# Side-chain replacements in a nanobody directed at a muconolactone isomerase domain

The target is a muconolactone isomerase domain-containing protein from Anaerolineae, possibly a single domain of it: MKFLASNQMKQAPTAEVMALFPAEQARVAELMAQGVLEKLYVAADYSKAWLVFQAESEEIARQAVESLPLHKFLQVELTPLAEMN

The starting binder is a nanobody (VHH): DVQLVESGGGSVQAGGSLRLSCAASGKTSIIDMMGWFRQAPGKEREGVAAGIRKVDLKYYADSVKGRFTVSLDNAENTVYLQMNSLKPEDTALYYCAAFPLYVTRENLGEPHDYWGQGTQVTVSS

Co-folded model of the target and the binder:
């Protein structure tokens, strides 16, 4: 099953957020290598991101989203996606 | 691969200024963000300042706002840190860092962050 995570930064850039970028990129890479994170889309102004997860359930997709270091600084909405072969 | 070469570190009296430079070479097209981190002895590494190459978005630690300015020269693949009004607490090893802002399937097997060797900044009281 596929899930769309819509992510938006709620606050102005801070040093705490900046310090997490290396860990965020490392975790994104791990999820992609595992086939859990399928694709990432970023708004042209970098204000929002959309992540497509491949997971067996919404709970597993949510755990993957919550494992991202920046998760606590983001407003995240998770939406199940229909299969559209 | 991407390589980062820092320069401009040194010793200065409190109230002085230094300018750090970091040039990127190699596959620089994958880099979205360039910036500076620092680590003082016995402390954790902290973010200092960074910029995103594609948009006018910059990050600063609260402790350096108004004193430090980060800038990027995209044509030269270089990030600078202008450090003014230096304080003894700014003494640290300063690392240049570069990353893609996002990971794609095309770059999945490559490093997702790149680091310089570090350049020492020492501020005497």
């Amino acid at each position: 099953m596929k899930f769309l995570a819509s992510n938006q930064m709620k606050q102005a850039p801070t040093a705490e957020v900046m310090a997490l970028f290396p860990a965020e990129q490392a975790r994104v890479a791990e999820l992609m290598a595992q086939g859990v994170l399928e694709k990432l889309y970023v708004a042209a102004d970098y204000s929002k991101a959309w992540l497509v997860f491949q997971a067996e359930s919404e709970e597993i997709a949510r755990q993957a989203v919550e494992s991202l270091p920046l998760h606590k600084f983001l407003q995240v909405e998770l939406t199940p996606l229909a299969e559209m072969n | 691969d991407v390589q980062l070469v820092e320069s401009g570190g040194g010793s200065v009296q409190a109230g002085g200024s230094l300018r750090l430079s970091c040039a990127a070479s190699g596959k620089t097209s994958i880099i979205d963000m360039m910036g500076w981190f620092r680590q003082a002895p016995g402390k954790e590494r902290e973010g200092v300042a960074a910029g995103i190459r594609k948009v006018d978005l910059k990050y600063y630690a609260d402790s350096v706002k108004g004193r430090f300015t980060v800038s990027l020269d995209n044509a030269e693949n270089t990030v600078y840190l202008q450090m003014n009004s230096l304080k003894p607490e700014d003494t640290a090893l300063y690392y240049c860092a570069a990353f893609p802002l996002y990971v794609t399937r095309e770059n999945l097997g490559e490093p997702h962050d790149y680091w310089g060797q570090g350049t020492q900044v020492t501020v005497s009281s």

The site on the target comprises a helical stretch from Ala15 to Ala33, the strand residues Leu40 and Val42, and loops containing Pro13 and Tyr46. Numbering runs sequentially along each chain and follows no antibody scheme. All structures and outcomes here are computed predictions, plausible but unverified by experiment. Each mutant is built on the running best, initially the starting nanobody, and compared with it.

## Y102F

Tyr102, in the binder's CDR3, lies against the target's Leu40 and Val42. With Y102F introduced, predicted affinity holds roughly steady, and the replacement is not kept. Phe102 retains these contacts, reaches Tyr46 and forms a backbone hydrogen bond to Gln25, while the binder's Leu108 loses the target's Ala29. The hydroxyl seems dispensable on this hydrophobic patch.

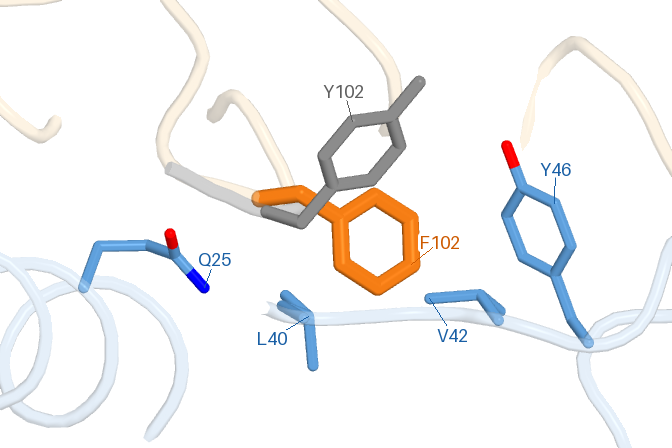
Y102F beside the target's Gln25, Leu40, Val42 and Tyr46, with the old side chain gray, the new one orange and target residues blue. Throughout, dashed lines are the polar contacts of just the one model drawn; the text goes by what most predictions agree on, which may be fewer bonds.

## F99S and H112N

In CDR3, Phe99 covers the target's Phe21 and Pro22, and His112 meets Gln25 and Ala26. The modelled affinity conferred by F99S and H112N trails that of the running best by a wide margin. No reliable binding arrangement emerges. Exchanging rings for small polar groups probably strips cover from the helix, although the two effects cannot be separated.

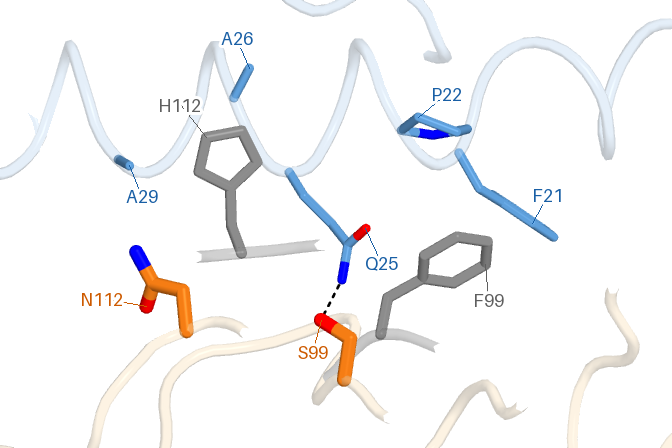
F99S and H112N near the target's Phe21, Pro22, Gln25 and Ala26.

## V55L and F99L

Val55 of CDR2 touches the target's Tyr46, while Phe99 rests on Phe21 and Pro22. Together, V55L and F99L are a predicted regression from the running best. The binder's placement is again uncertain. Both positions remain hydrophobic, so shape may matter: leucine is longer than valine and lacks the flat face of phenylalanine.

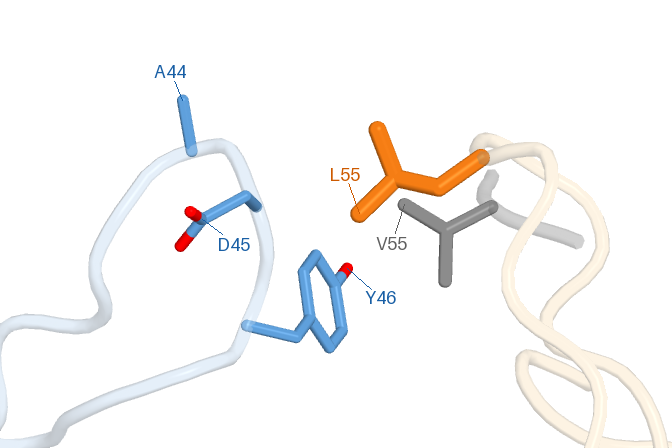
V55L near the target's Ala44, Asp45 and Tyr46.

## P100R

Pro100 of CDR3 only grazes the target's Gln25. With P100R introduced, predicted affinity rises, and this mutant becomes the running best. Arg100 makes equally little contact, but the binder's Tyr59 now reaches the target's Thr14, and its Tyr60 forms a hydrogen bond with Ala15, backbone to backbone. Binder Tyr102 loses the target's Leu40. The benefit appears indirect, perhaps because removing proline's constraint lets the nanobody settle differently.

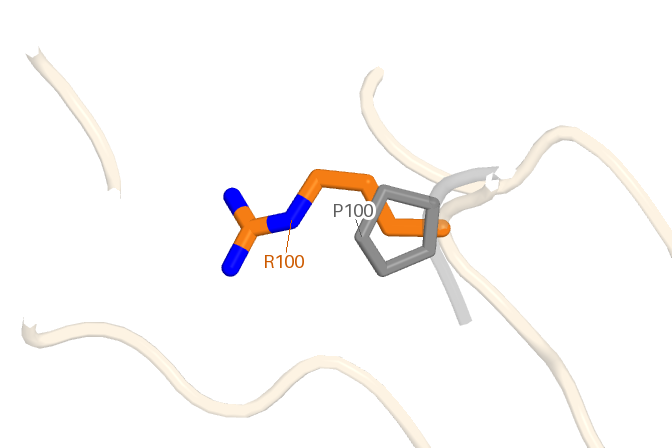
P100R, with no target residue near enough to be drawn.

## L57I and R105M

Leu57 of CDR2 contacts the target's Pro13, and Arg105 of CDR3 hydrogen-bonds to the backbone of Met32. The expected affinity conferred by L57I and R105M about equals that of the running best, which stands. Ile57 still meets Pro13, and Met105 lies against Met32. Nonpolar contact may compensate for the lost hydrogen bond.

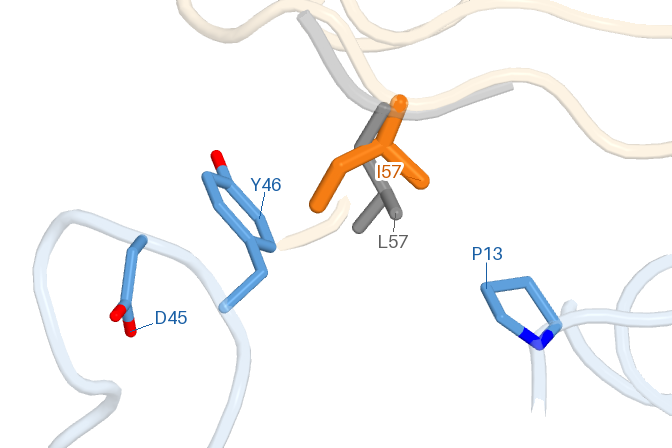
L57I with the target's Pro13, Asp45 and Tyr46.

## K54I and R105M

Lys54 of CDR2 has no persistent target contact here, while Arg105 bonds to the target's Met32 backbone. K54I with R105M brings essentially no predicted change, and neither is retained. Ile54 reaches Tyr46, whereas Met105 only brushes Met32. The two effects could be small or could cancel.

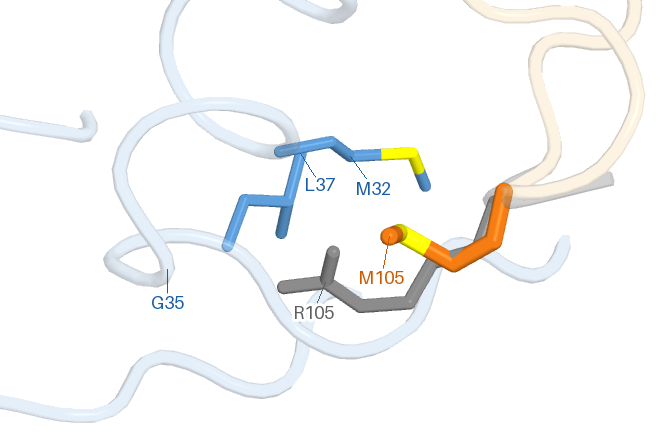
R105M near the target's Met32, Gly35 and Leu37.

## K54I

The binder's Lys54, which lacks a stable partner on the target, is now replaced alone. With K54I introduced, modelled affinity falls, although Ile54 again contacts the target's Tyr46. The contacts do not explain the loss. Comparison with the preceding mutant suggests that R105M offsets a cost of K54I.

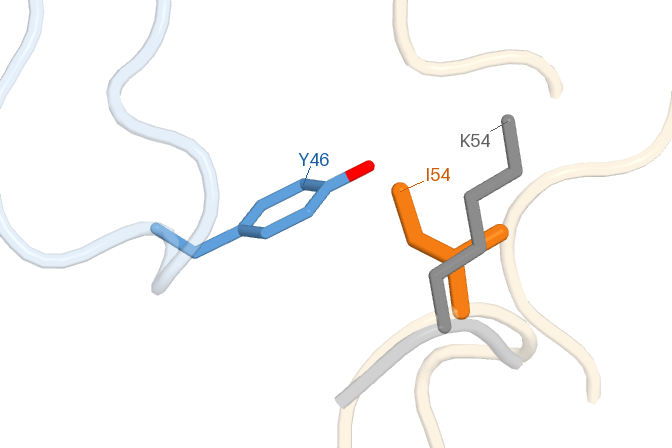
K54I beside the target's Tyr46.

## I30S, M33L and K54I

In CDR1, Met33 contacts the target's Met18 and Phe21; neither Ile30 nor the binder's Lys54 consistently touches the target. The predicted affinity conferred by I30S, M33L and K54I trails that of the running best. Ser30 stays clear of the target, Leu33 keeps only Phe21, and Ile54 skims Ala44 and Tyr46. The binder's Tyr59 and Tyr60 lose their links to Thr14 and Ala15, respectively. Since K54I is unfavorable alone, the other replacements cannot be judged.

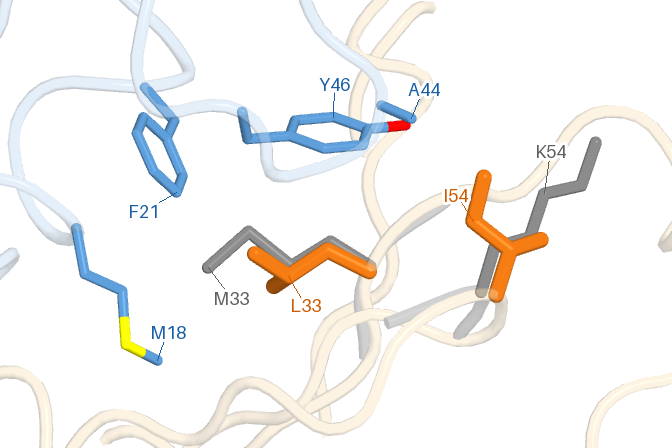
M33L and K54I with the target's Met18, Phe21, Ala44 and Tyr46.

## R105S, L108F and D113E

Along CDR3, Arg105 bonds to the target's Met32 backbone, Leu108 nestles against Ala29, Met32 and Ala33, and Asp113 lightly touches Pro22. R105S, L108F and D113E amount to a large predicted regression, and the model cannot place the binder with confidence. Serine may be too short to reach Met32, or phenylalanine too bulky for the helix surface, but no replacement is isolated.

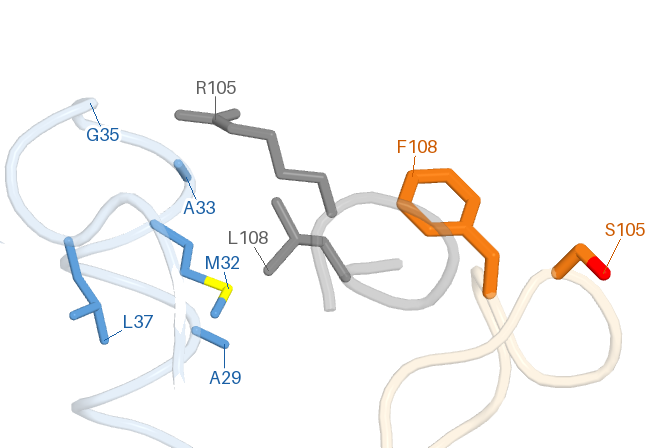
R105S and L108F, overlaid on the running best's pose, near the target's Ala29, Met32 and Ala33.

## L57I and Y102F

The binder's Leu57 touches the target's Pro13, and its Tyr102 touches Val42. With L57I and Y102F introduced, predicted affinity rises, and both join P100R in the running best. Ile57 keeps Pro13, while Phe102 spans Val42 and Tyr46. The added aromatic contact may help, but each replacement has appeared in a neutral mutant, so the gain could depend on their pairing or on Arg100.

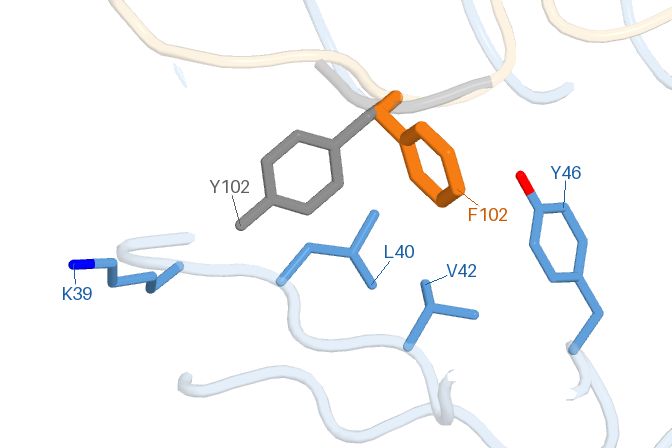
Y102F among the target's Lys39, Leu40, Val42 and Tyr46.

## F99Y and F102L

The binder's Phe99 now contacts the target's Met18, Phe21 and Pro22, while its Phe102 bridges Val42 and Tyr46. The computed affinity conferred by F99Y and F102L trails that of the running best. Tyr99 loses Met18, and Leu102 trades its partners for Leu40. A hydroxyl may suit the nonpolar helix face poorly, or a ring may be needed to reach Tyr46.

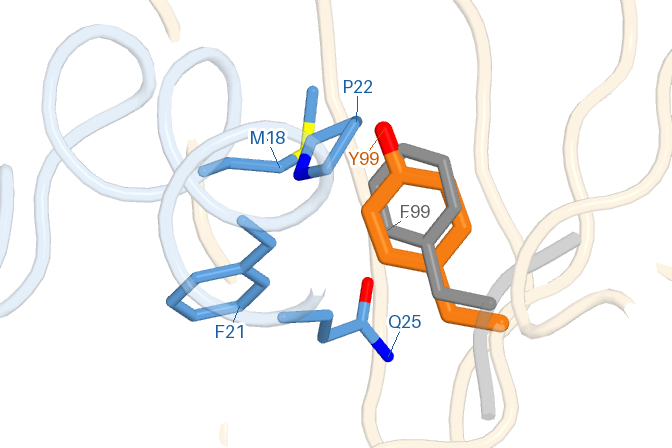
F99Y with the target's Met18, Phe21, Pro22 and Gln25.

## I52T and R105M

Ile52 of CDR2 lies against the target's Tyr46, and the binder's Arg105 bonds to the backbones of Met32 and Leu37. I52T with R105M is a predicted improvement, and both are carried forward. Thr52 preserves the Tyr46 contact, the binder's Ile57 gains one, and Met105 rests on Met32. A benefit from methionine would fit its apparent offsetting of K54I, though the pair shares the credit here.

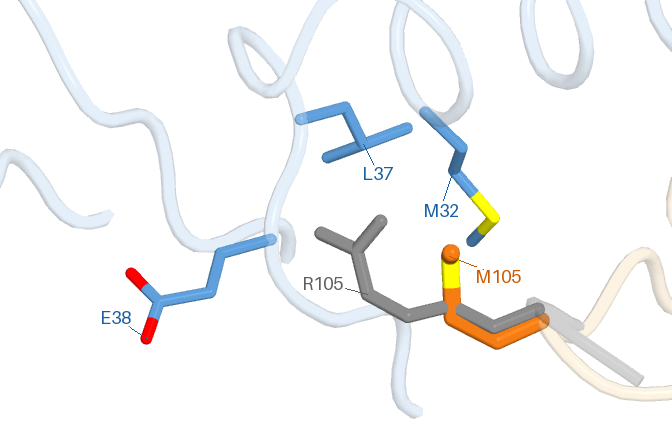
R105M near the target's Met32, Leu37 and Glu38.

## T52I and K54I

The binder's Thr52 contacts the target's Tyr46, which its Lys54 only grazes. With T52I and K54I introduced, expected affinity falls. Both isoleucines meet Tyr46, but the binder's Ile57 loses it, and its Leu101 loses a backbone hydrogen bond to Gln25. K54I is the likelier cause, given its effect alone.

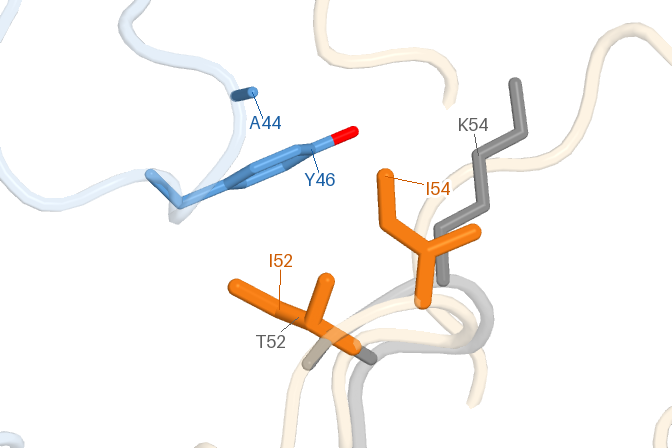
T52I and K54I beside the target's Ala44 and Tyr46.

## M33L, T52I and D113S

The binder's Met33 touches the target's Met18 and Phe21, its Thr52 touches Tyr46, and its Asp113 touches Pro22. The predicted affinity conferred by M33L, T52I and D113S exceeds that of the running best, and all three are adopted. Each new residue keeps its predecessor's partners, while the binder's Ile57 loses Tyr46 and its Phe99 loses Met18. The contacts thus leave the gain unexplained, though removing a charge beside Pro22 might contribute.

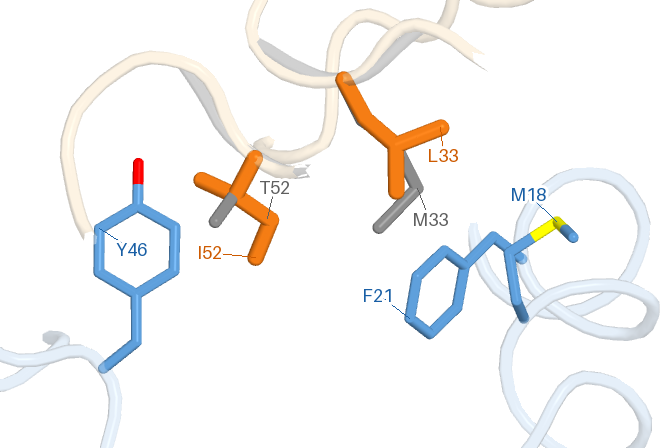
M33L and T52I with the target's Met18, Phe21 and Tyr46.

## L33F and I52V

The binder's Leu33 sits against the target's Met18 and Phe21, and its Ile52 against Tyr46. L33F with I52V is a large predicted regression. Both positions keep their partners and the binder's Leu101 gains Tyr46, but its Ile57 loses Pro13, Tyr60 its bond to Ala15, and Phe99 its contact with Phe21. The larger ring may wedge the surfaces apart, although a contribution from valine cannot be excluded.

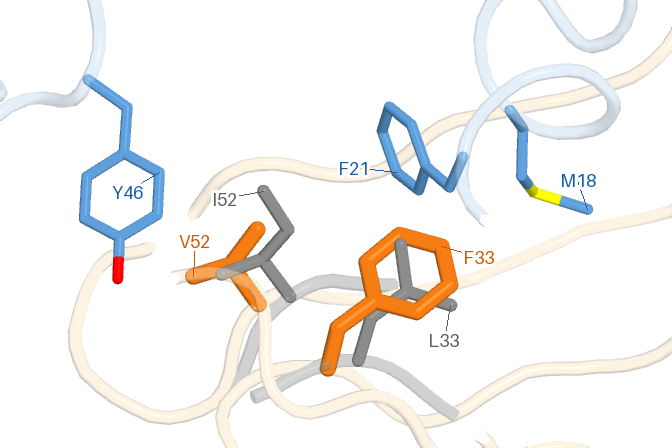
L33F and I52V with the target's Met18, Phe21 and Tyr46.

## I57Y and F102Y

The binder's Ile57 meets the target's Pro13, and its Phe102 meets Val42 and Tyr46. With I57Y and F102Y introduced, modelled affinity falls sharply, and no dependable complex is obtained. Because Tyr102 is tolerated in earlier designs, excess bulk at position 57 is the more plausible, though unproven, cause.

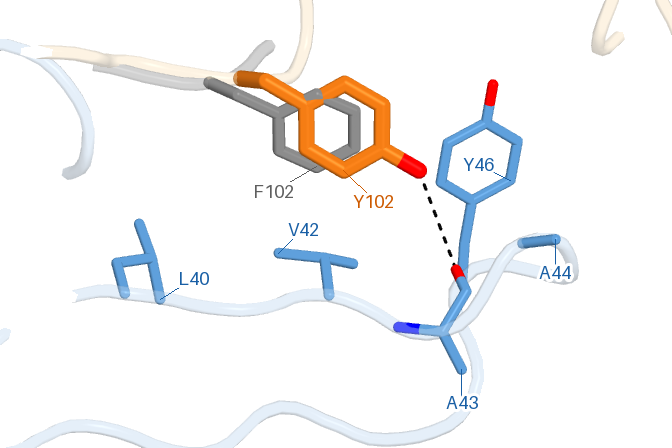
F102Y near the target's Leu40, Val42, Ala44 and Tyr46.

## The final design

The best design overall carries M33L, L57I, P100R, Y102F, R105M and D113S, with position 52 back at isoleucine: DVQLVESGGGSVQAGGSLRLSCAASGKTSIIDLMGWFRQAPGKEREGVAAGIRKVDIKYYADSVKGRFTVSLDNAENTVYLQMNSLKPEDTALYYCAAFRLFVTMENLGEPHSYWGQGTQVTVSS

Its interface is modelled with confidence, and it is predicted to bind far better than the starting nanobody.

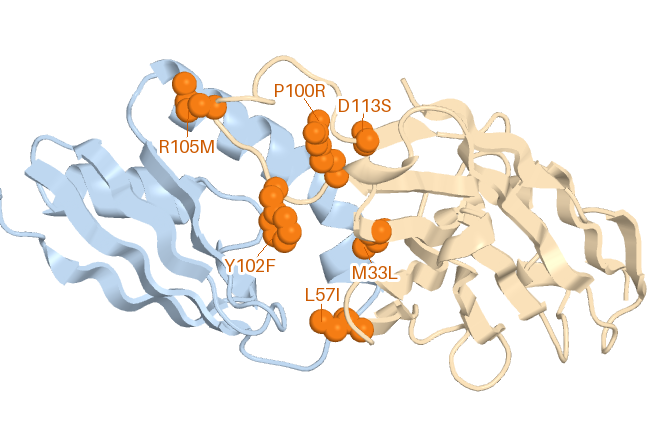
The final complex, with the target pale blue, the binder pale orange and side chains that differ from the start as orange spheres.

## What the target favors

The predictions favor closely fitted, largely nonpolar side chains. The target's Met18 and Phe21 are covered by the binder's Leu33 and Tyr59, with Phe37 and Ala50 on Met18 and Phe99 bridging Phe21 and Pro22. Further along the helix, binder Val103, Met105 and Leu108 supply aliphatic contact from Val28 to Ala33. The target's Tyr46 is met by Ile52, Val55 and Phe102, and its Pro13 by Ile57. Polar anchoring comes from the binder's backbone, at Tyr60 to the target's Ala15 and at Arg100 to Gln25.

The clearest single predicted gain comes from arginine in place of proline at binder position 100. The models also favor phenylalanine at 99, an aromatic ring at 102, leucine or methionine at 33, and a compact branched residue at 52 and 57, though this evidence comes mostly from combined replacements. They disfavor isoleucine in place of Lys54 despite its added contact and, less certainly, larger side chains at 33, 55, 57 and 108.